A proline in a loop of the target, the second of two in a row, lay against leucine, tryptophan and histidine side chains of the starting binder. The target was a bacterial HTH hxlR-type domain-containing protein, and the binder a helical minibinder of 94 residues. All structures and changes in binding described here were computed, not measured.

Target sequence: MPPADVFNGNCPSRELVEILSGKWSMLLLWSLAREPMRFGELRRRLEGVTQKMLTQTLRTLERNGLVSRTVYATTPPSVEYALTPLGVSVSGIAEQMCEWAQVHIKDVIVARQGYDKAALRPDGVSIVTGGKRQS

Starting binder: MTEEEKEEFKKEFTEDYPELGGAIGEIFGMEDDPEVLEDAMEDEELIELWIIHFKEIKSKVENGSKSKYAPLFVKYLDKLIKLFEKELKKKLEQ

Predicted complex (target, then binder):
Amino acid sequence: MPPADVFNGNCPSRELVEILSGKWSMLLLWSLAREPMRFGELRRRLEGVTQKMLTQTLRTLERNGLVSRTVYATTPPSVEYALTPLGVSVSGIAEQMCEWAQVHIKDVIVARQGYDKAALRPDGVSIVTGGKRQS
Amino acid sequence: MTEEEKEEFKKEFTEDYPELGGAIGEIFGMEDDPEVLEDAMEDEELIELWIIHFKEIKSKVENGSKSKYAPLFVKYLDKLIKLFEKELKKKLEQ
Repeated sequence: MPPADVFNGNCPSRELVEILSGKWSMLLLWSLAREPMRFGELRRRLEGVTQKMLTQTLRTLERNGLVSRTVYATTPPSVEYALTPLGVSVSGIAEQMCEWAQVHIKDVIVARQGYDKAALRPDGVSIVTGGKRQS
Repeated sequence: MTEEEKEEFKKEFTEDYPELGGAIGEIFGMEDDPEVLEDAMEDEELIELWIIHFKEIKSKVENGSKSKYAPLFVKYLDKLIKLFEKELKKKLEQ
């Protein structure tokens, strides 16, 4: 089997990177790294996720061997999600990404504000197409 | 059903069927919170299990409950059974 190449559009490893880059993927992997969780627990932890998006993301992670799903035929019935060993191996990346975001968000906000302020400069210096500057 | 009526019915039913108290609590949760209802219908296998439980509980209430709330609860279970069967059919057609 040839080496994987994420820059090759036909390589399955590129699809995996795209899956992990999904809106909720890293948050789900990190949430499940601590303990198995039920669907409702995950929905409540991930503020703003819809049921449709959570179901789709969990199914995708399950299909790719990162998450396992167990149905308990109890009274009441329940479903539980957990990381597979492969899912555990990638959960450290999820943790690092999320922790970096939490630690550095203040620096990012400062940079964003600087960018936004520069875009509103009162001197009106801009890239002007078809317009005239009055002097 | 009001919260008081639900608690009274749950208490009466659980005395006769203590193993089903958790399921009754979840069923009332489905009425109170759309997210509880949606979570219960998240996949086909869970839906099938709930339909079995709804029908079992309905039968026990119809045949054994003397509660004045039993007809109201049975009507609610019938609504849930129809809803879950519709969702199951939709998911199996996917």

That proline was the target's P77, and the binder's fourth helix met it and its neighbors with L46, L49, W50 and H53. The rest of the site was more polar. On the binder's third helix, E38 and D39 formed salt bridges with target R43, while E42 lay against target F39 and hydrogen-bonded to target Y81. Between these helices, binder D43 paired with target R69.

Each candidate carried substitutions in the binder and was compared with the incumbent, the best design up to that point.

## Candidate 1: threonine and histidine

D39→T/L46→H was predicted to impair binding. Threonine lacked the charge that had paired D39 with target R43, and histidine put a polar ring where leucine had rested on target P77, S78 and V79. Either could have been costly, but the candidate could not be placed reliably on the target.

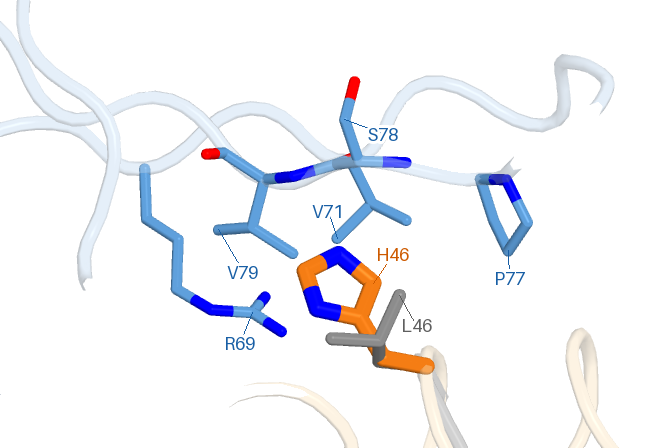
L46→H laid onto the earlier design's pose, with the old side chain gray, the new one orange, and target residues including P77, S78 and V79 blue. Here and below, any dashes link polar atoms that lie close in one sampled model; the text counts only contacts that most of the models share.

## Candidate 2: two acids replaced

E26→R/D39→W gave a predicted loss. Binder E26 had only grazed target P76, whereas D39 had engaged target F39 and R43. Trading that small acid for a bulky neutral ring seemed the likelier problem, although no dependable structure emerged to show it.

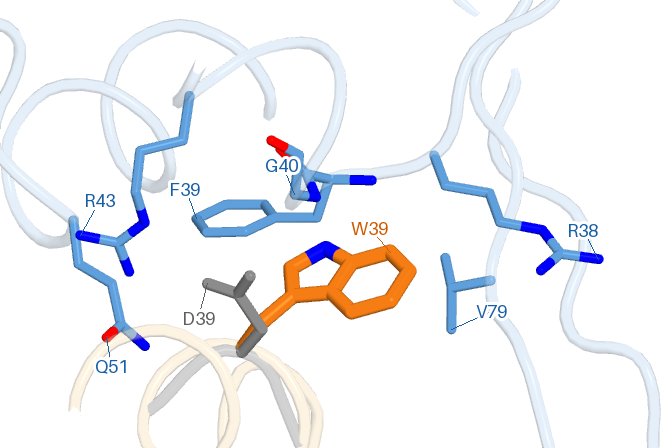
D39→W overlaid on the earlier design's pose, near target F39 and R43.

## Candidate 3: around the binder's loop

E42→D/D43→N/L46→A was computed to be unfavorable. The substitutions shortened the side chain reaching target Y81, neutralized the partner of target R69, and removed most of the leucine covering target P77 and V79. With the new arrangement uncertain, all three remained plausible causes.

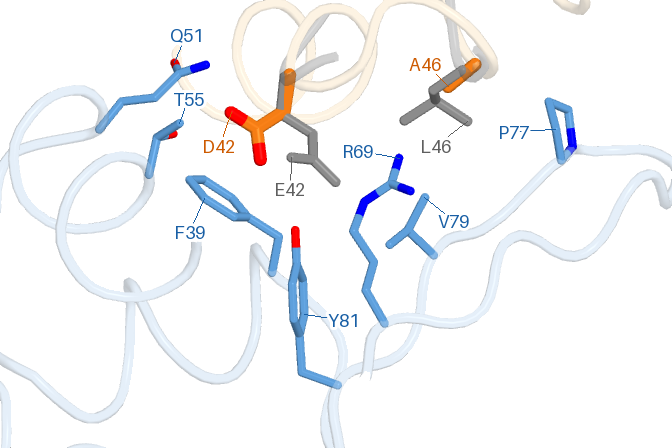
E42→D and L46→A on the earlier design's pose, with target F39, P77, V79 and Y81.

## Candidate 4: asparagine and phenylalanine

For D43→N/H53→F, the result was a predicted loss. Asparagine could not form a salt bridge with target R69, and phenylalanine lacked the ring nitrogens available to histidine for hydrogen bonding with the backbone of target T74. Those were chemical inferences, since the complex was not modelled with confidence.

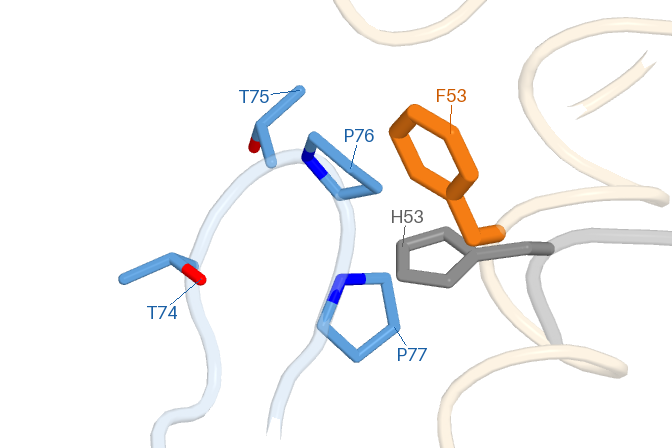
H53→F beside target T74, T75, P76 and P77.

## Candidate 5: an amide and smaller hydrophobes

E38→Q/L49→A/W50→V was predicted to impair binding. Binder L49 and W50 had together covered target A73, P76 and P77, which smaller side chains would probably have left partly bare. Glutamine also removed a charge facing target R43. No clear binding position was found.

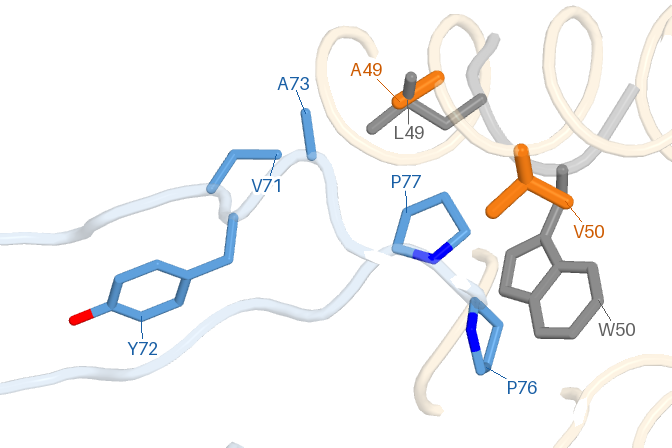
L49→A and W50→V near target A73, P76 and P77.

## Candidate 6: two tryptophans

D39→W/L46→W was computed to be unfavorable. The binder lost an acid beside target R43 and gained bulk where leucine had fitted against target P77, S78 and V79; its placement was again unreliable. Histidine, alanine and tryptophan at binder position 46 had now all accompanied losses, suggesting that leucine's size and nonpolar character suited the spot, though none was tried alone.

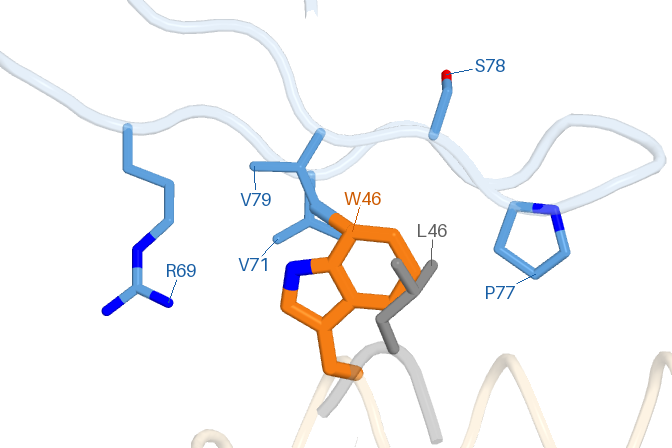
L46→W with target V71, P77, S78 and V79.

## Candidate 7: positions 38 and 42

E38→H/E42→T brought a predicted loss, leaving the starting design as the incumbent. A mostly neutral histidine was presumably a poor partner for target R43, and threonine may have been too short to reach target Y81. The modelled complex was too uncertain to check either idea.

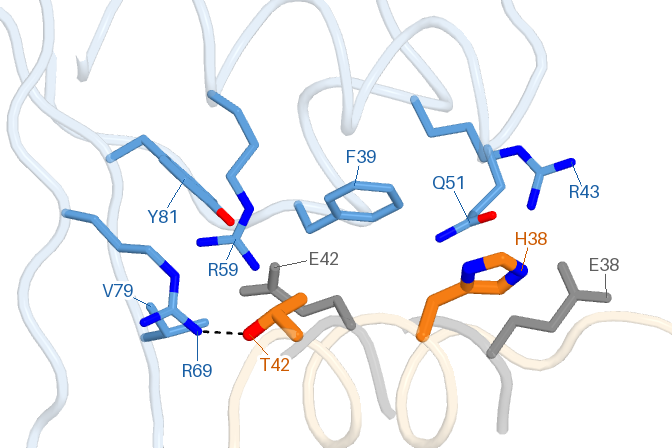
E38→H and E42→T near target F39, R43, Q51 and Y81.

## Candidate 8: aspartate and histidine

E38→D/E42→H brought a large predicted gain and became the incumbent. Binder D38 preserved the salt bridge with target R43 and the contact with target Q51. H42 still touched target F39 and hydrogen-bonded to Y81, but now also packed against target V79 and Y81.

A ring able to both pack and hydrogen-bond plausibly suited this aromatic patch, although the two substitutions were not separated. Elsewhere, binder E35 gained a salt bridge with target R44, and binder D39 lost its bridge to target R43.

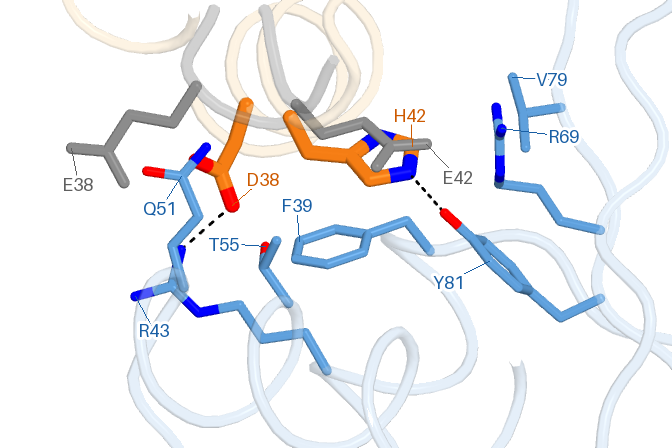
E38→D and E42→H among target F39, R43, Q51, V79 and Y81.

## Candidate 9: beside the target's loop

L20→Y/H53→N was predicted to improve binding, and both substitutions were carried forward. On the binder's second helix, tyrosine settled against target T75, which leucine had only brushed. N53 gave up histidine's hydrogen bond to target T74 and merely skimmed the loop.

Binder D39 regained its bridge to target R43, while binder E35 and D38 lost their bridges. The added tyrosine surface may have helped, but these mixed changes offered no single explanation.

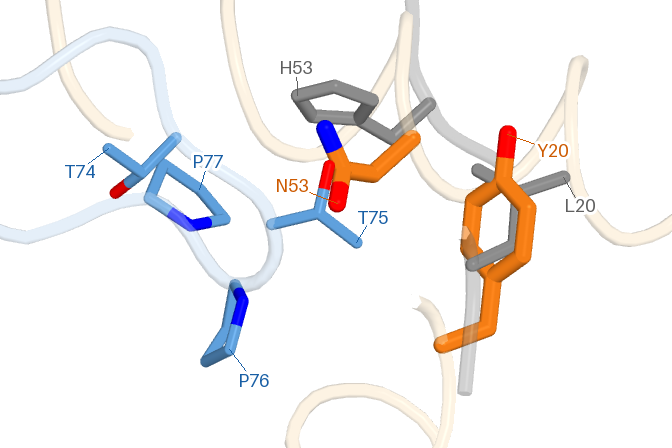
L20→Y and H53→N around target T74, T75, P76 and P77.

## Candidate 10: three aliphatic side chains

M41→L/E62→L/L83→I was computed to be favorable and became the next incumbent. Binder position 41 scarcely reached target Q51 before or after, and positions 62 and 83 made no lasting target contact, so their own contacts did not explain the gain. Binder D38 recovered its interactions with target R43 and Q51, perhaps through a shift in helix packing.

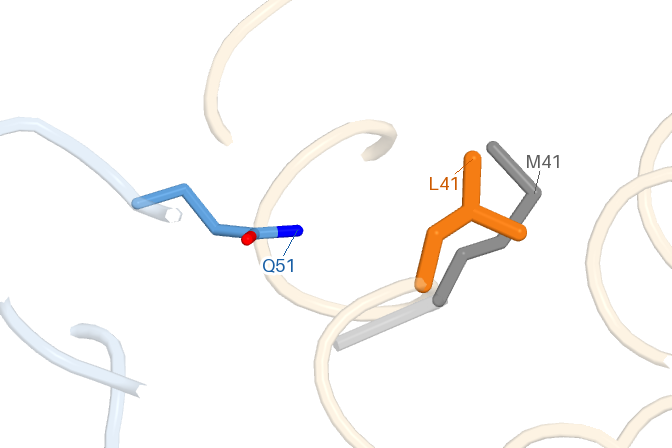
M41→L near target Q51.

## Candidate 11: positions 43, 46 and 67

A large predicted loss followed D43→N/L46→A/S67→N. In the incumbent, D43 bridged both target R59 and R69, and L46 covered target P77, S78 and V79, while S67 had no steady partner on the target. Removing charge and nonpolar surface together was the likely cause, though no trustworthy complex was obtained.

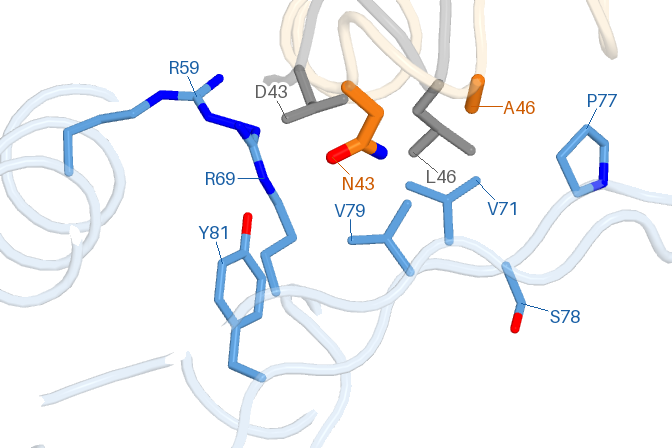
D43→N and L46→A with target R59, R69, P77 and V79.

## Candidate 12: positions 20, 23 and 38

Y20→L/A23→T/D38→E was predicted to impair binding. Binder L20 and T23 maintained contact with target T75 and P76, respectively. The clearer change was at E38, which lost aspartate's salt bridge with target R43 and its backbone hydrogen bond with target Q51, even as binder E35 picked up that arginine. Glutamate had made the bridge in the starting design, so its fit apparently depended on its surroundings.

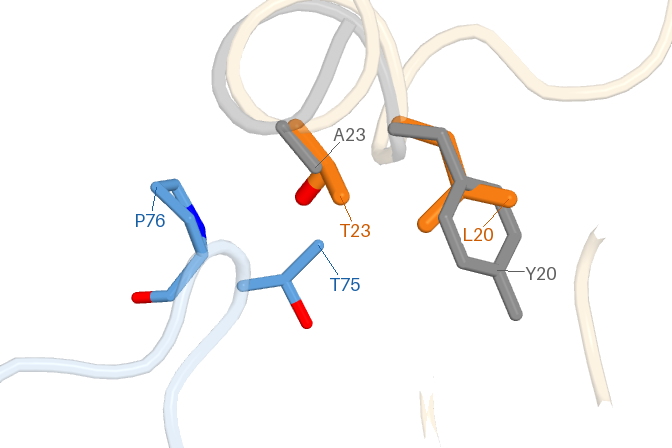
Y20→L and A23→T beside target T75 and P76.

## Candidate 13: proline and arginine

The pair D38→P/E45→R was computed to be unfavorable. Proline retained the backbone hydrogen bond with target Q51 but could not pair with target R43. Arginine still lay against target V71, yet replaced the acid bridging target R69 with a like charge. Poorer charge matching was a reasonable explanation.

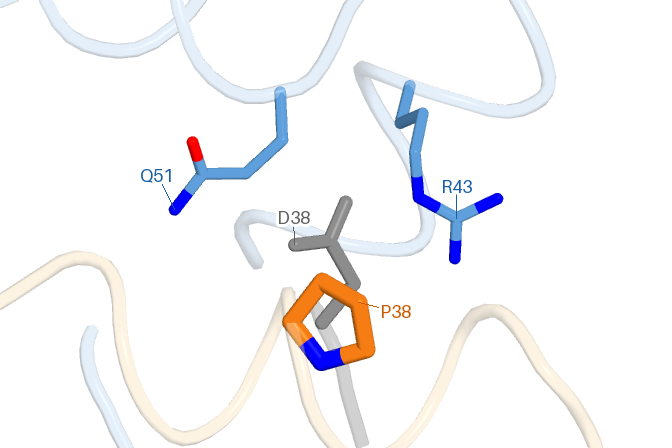
D38→P next to target R43 and Q51.

## Candidate 14: two glutamates

A23→E/D39→E produced a predicted loss. Binder E23 touched target T75 as well as P76, while E39 stayed on target F39 but switched its salt bridge from target R43 to target R38. Contacts also appeared elsewhere, so the loss had no obvious cause; the switch or a charge beside target P76 may have carried a cost.

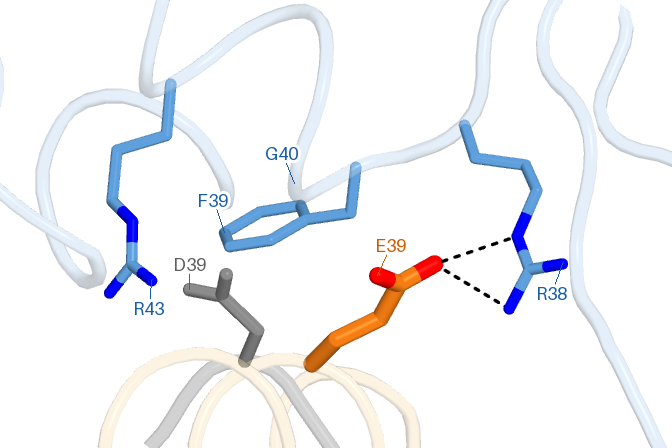
D39→E with target R38, F39 and R43.

## Candidate 15: methionine and phenylalanine

E35→M/L49→F was predicted to impair binding. Methionine packed against target R43, which glutamate had hardly reached, and phenylalanine added target V71 to leucine's contacts with target A73 and P77. The contacts did not account for the result: touching more of the target was no guarantee of a predicted gain.

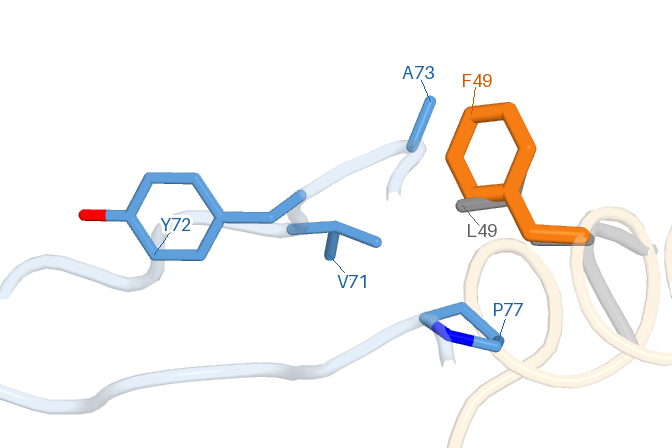
L49→F beside target V71, A73 and P77.

## Candidate 16: the third helix

With D38→E/H42→E, the predicted loss was large. Binder E38 again lost target R43, and E42 kept its contact with target F39 and hydrogen bond to Y81 but lacked histidine's packing against target Q51 and Y81. Binder D43 also lost its bridge to target R59. This reversal of candidate 8 supported the value of the aspartate and histidine as a pair.

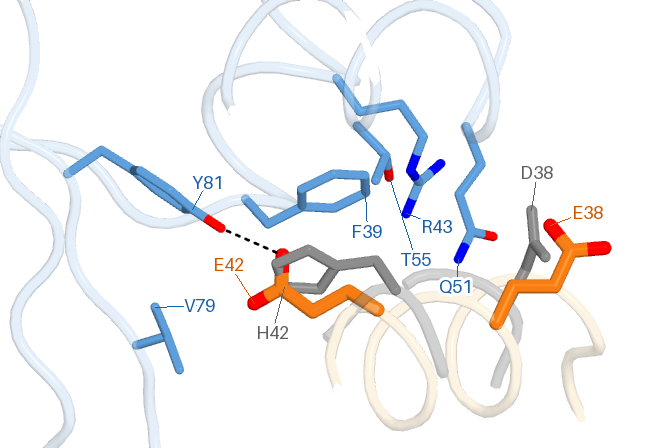
D38→E and H42→E near target F39, R43, Q51 and Y81.

## Candidate 17: two aromatic rings

E45→W/L49→F was computed to be strongly unfavorable. Tryptophan removed the acid paired with target R69, and the binder could no longer be positioned reliably. F49 had been accommodated in candidate 15, so suspicion fell on W45, or on crowding of both rings near target V71.

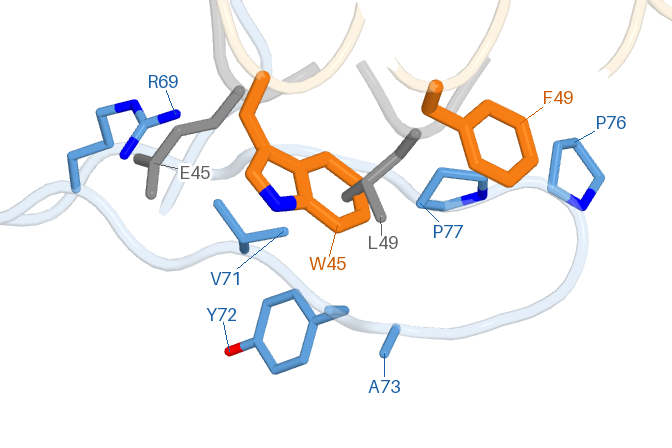
E45→W and L49→F with target R69, V71, A73 and P77.

## Candidate 18: alanine and phenylalanine

H42→A/D43→F led to a large predicted loss. Alanine still touched target F39 and Q51 but lost both the packing and the hydrogen bond with target Y81. Phenylalanine spread across target F39, T55, R59 and Y81, giving up aspartate's salt bridges with target R59 and R69. The new packing apparently could not replace what the two original side chains had supplied.

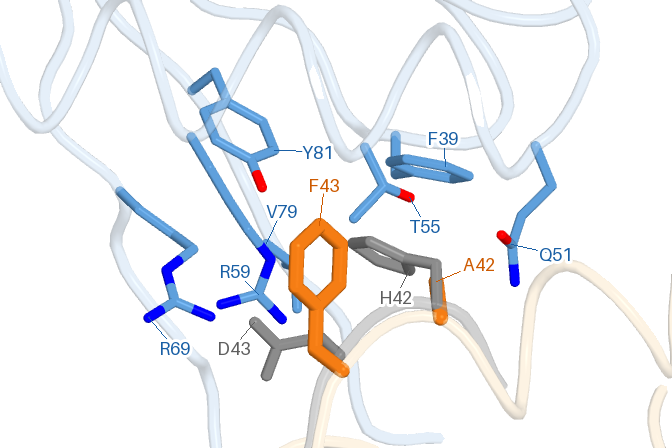
H42→A and D43→F among target F39, R59, R69 and Y81.

## What the predictions favored

The best design overall was candidate 10, a large predicted gain over the start. It carried L20→Y/E38→D/M41→L/E42→H/H53→N/E62→L/L83→I.

Final binder: MTEEEKEEFKKEFTEDYPEYGGAIGEIFGMEDDPEVLDDALHDEELIELWIINFKEIKSKVLNGSKSKYAPLFVKYLDKLIKIFEKELKKKLEQ

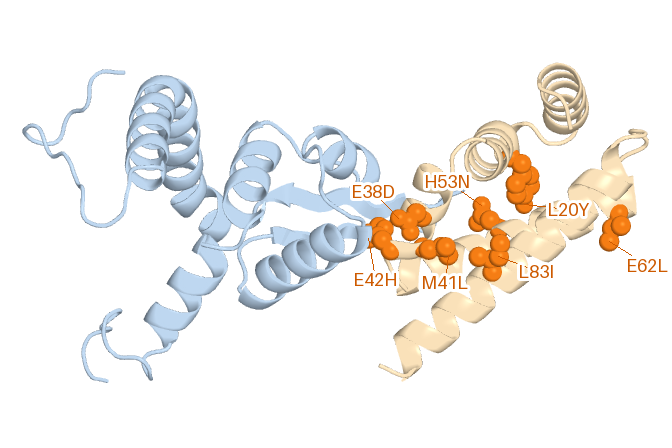
The whole final complex, with the target pale blue, the binder pale orange, and side chains that differ from the start as orange spheres.

Because substitutions always came in groups, the preferences of single positions remained inferences. The predictions favored acids facing the target's arginines: short aspartates at binder positions 38 and 39 for R43, and binder D43, E44 and E45 for R59 and R69. Between those groups they favored histidine at binder position 42, combining packing against target F39 and Y81 with a hydrogen bond.

Around the target's proline loop, the preferred binder kept nonpolar L46, L49 and W50, with Y20 against target T75 and a small A23 against target P76. The changes to avoid, by these predictions, were neutralizing or reversing the interface acids, lengthening binder D38 or D39, removing the ring of H42, and making L46 or L49 either much smaller or aromatic.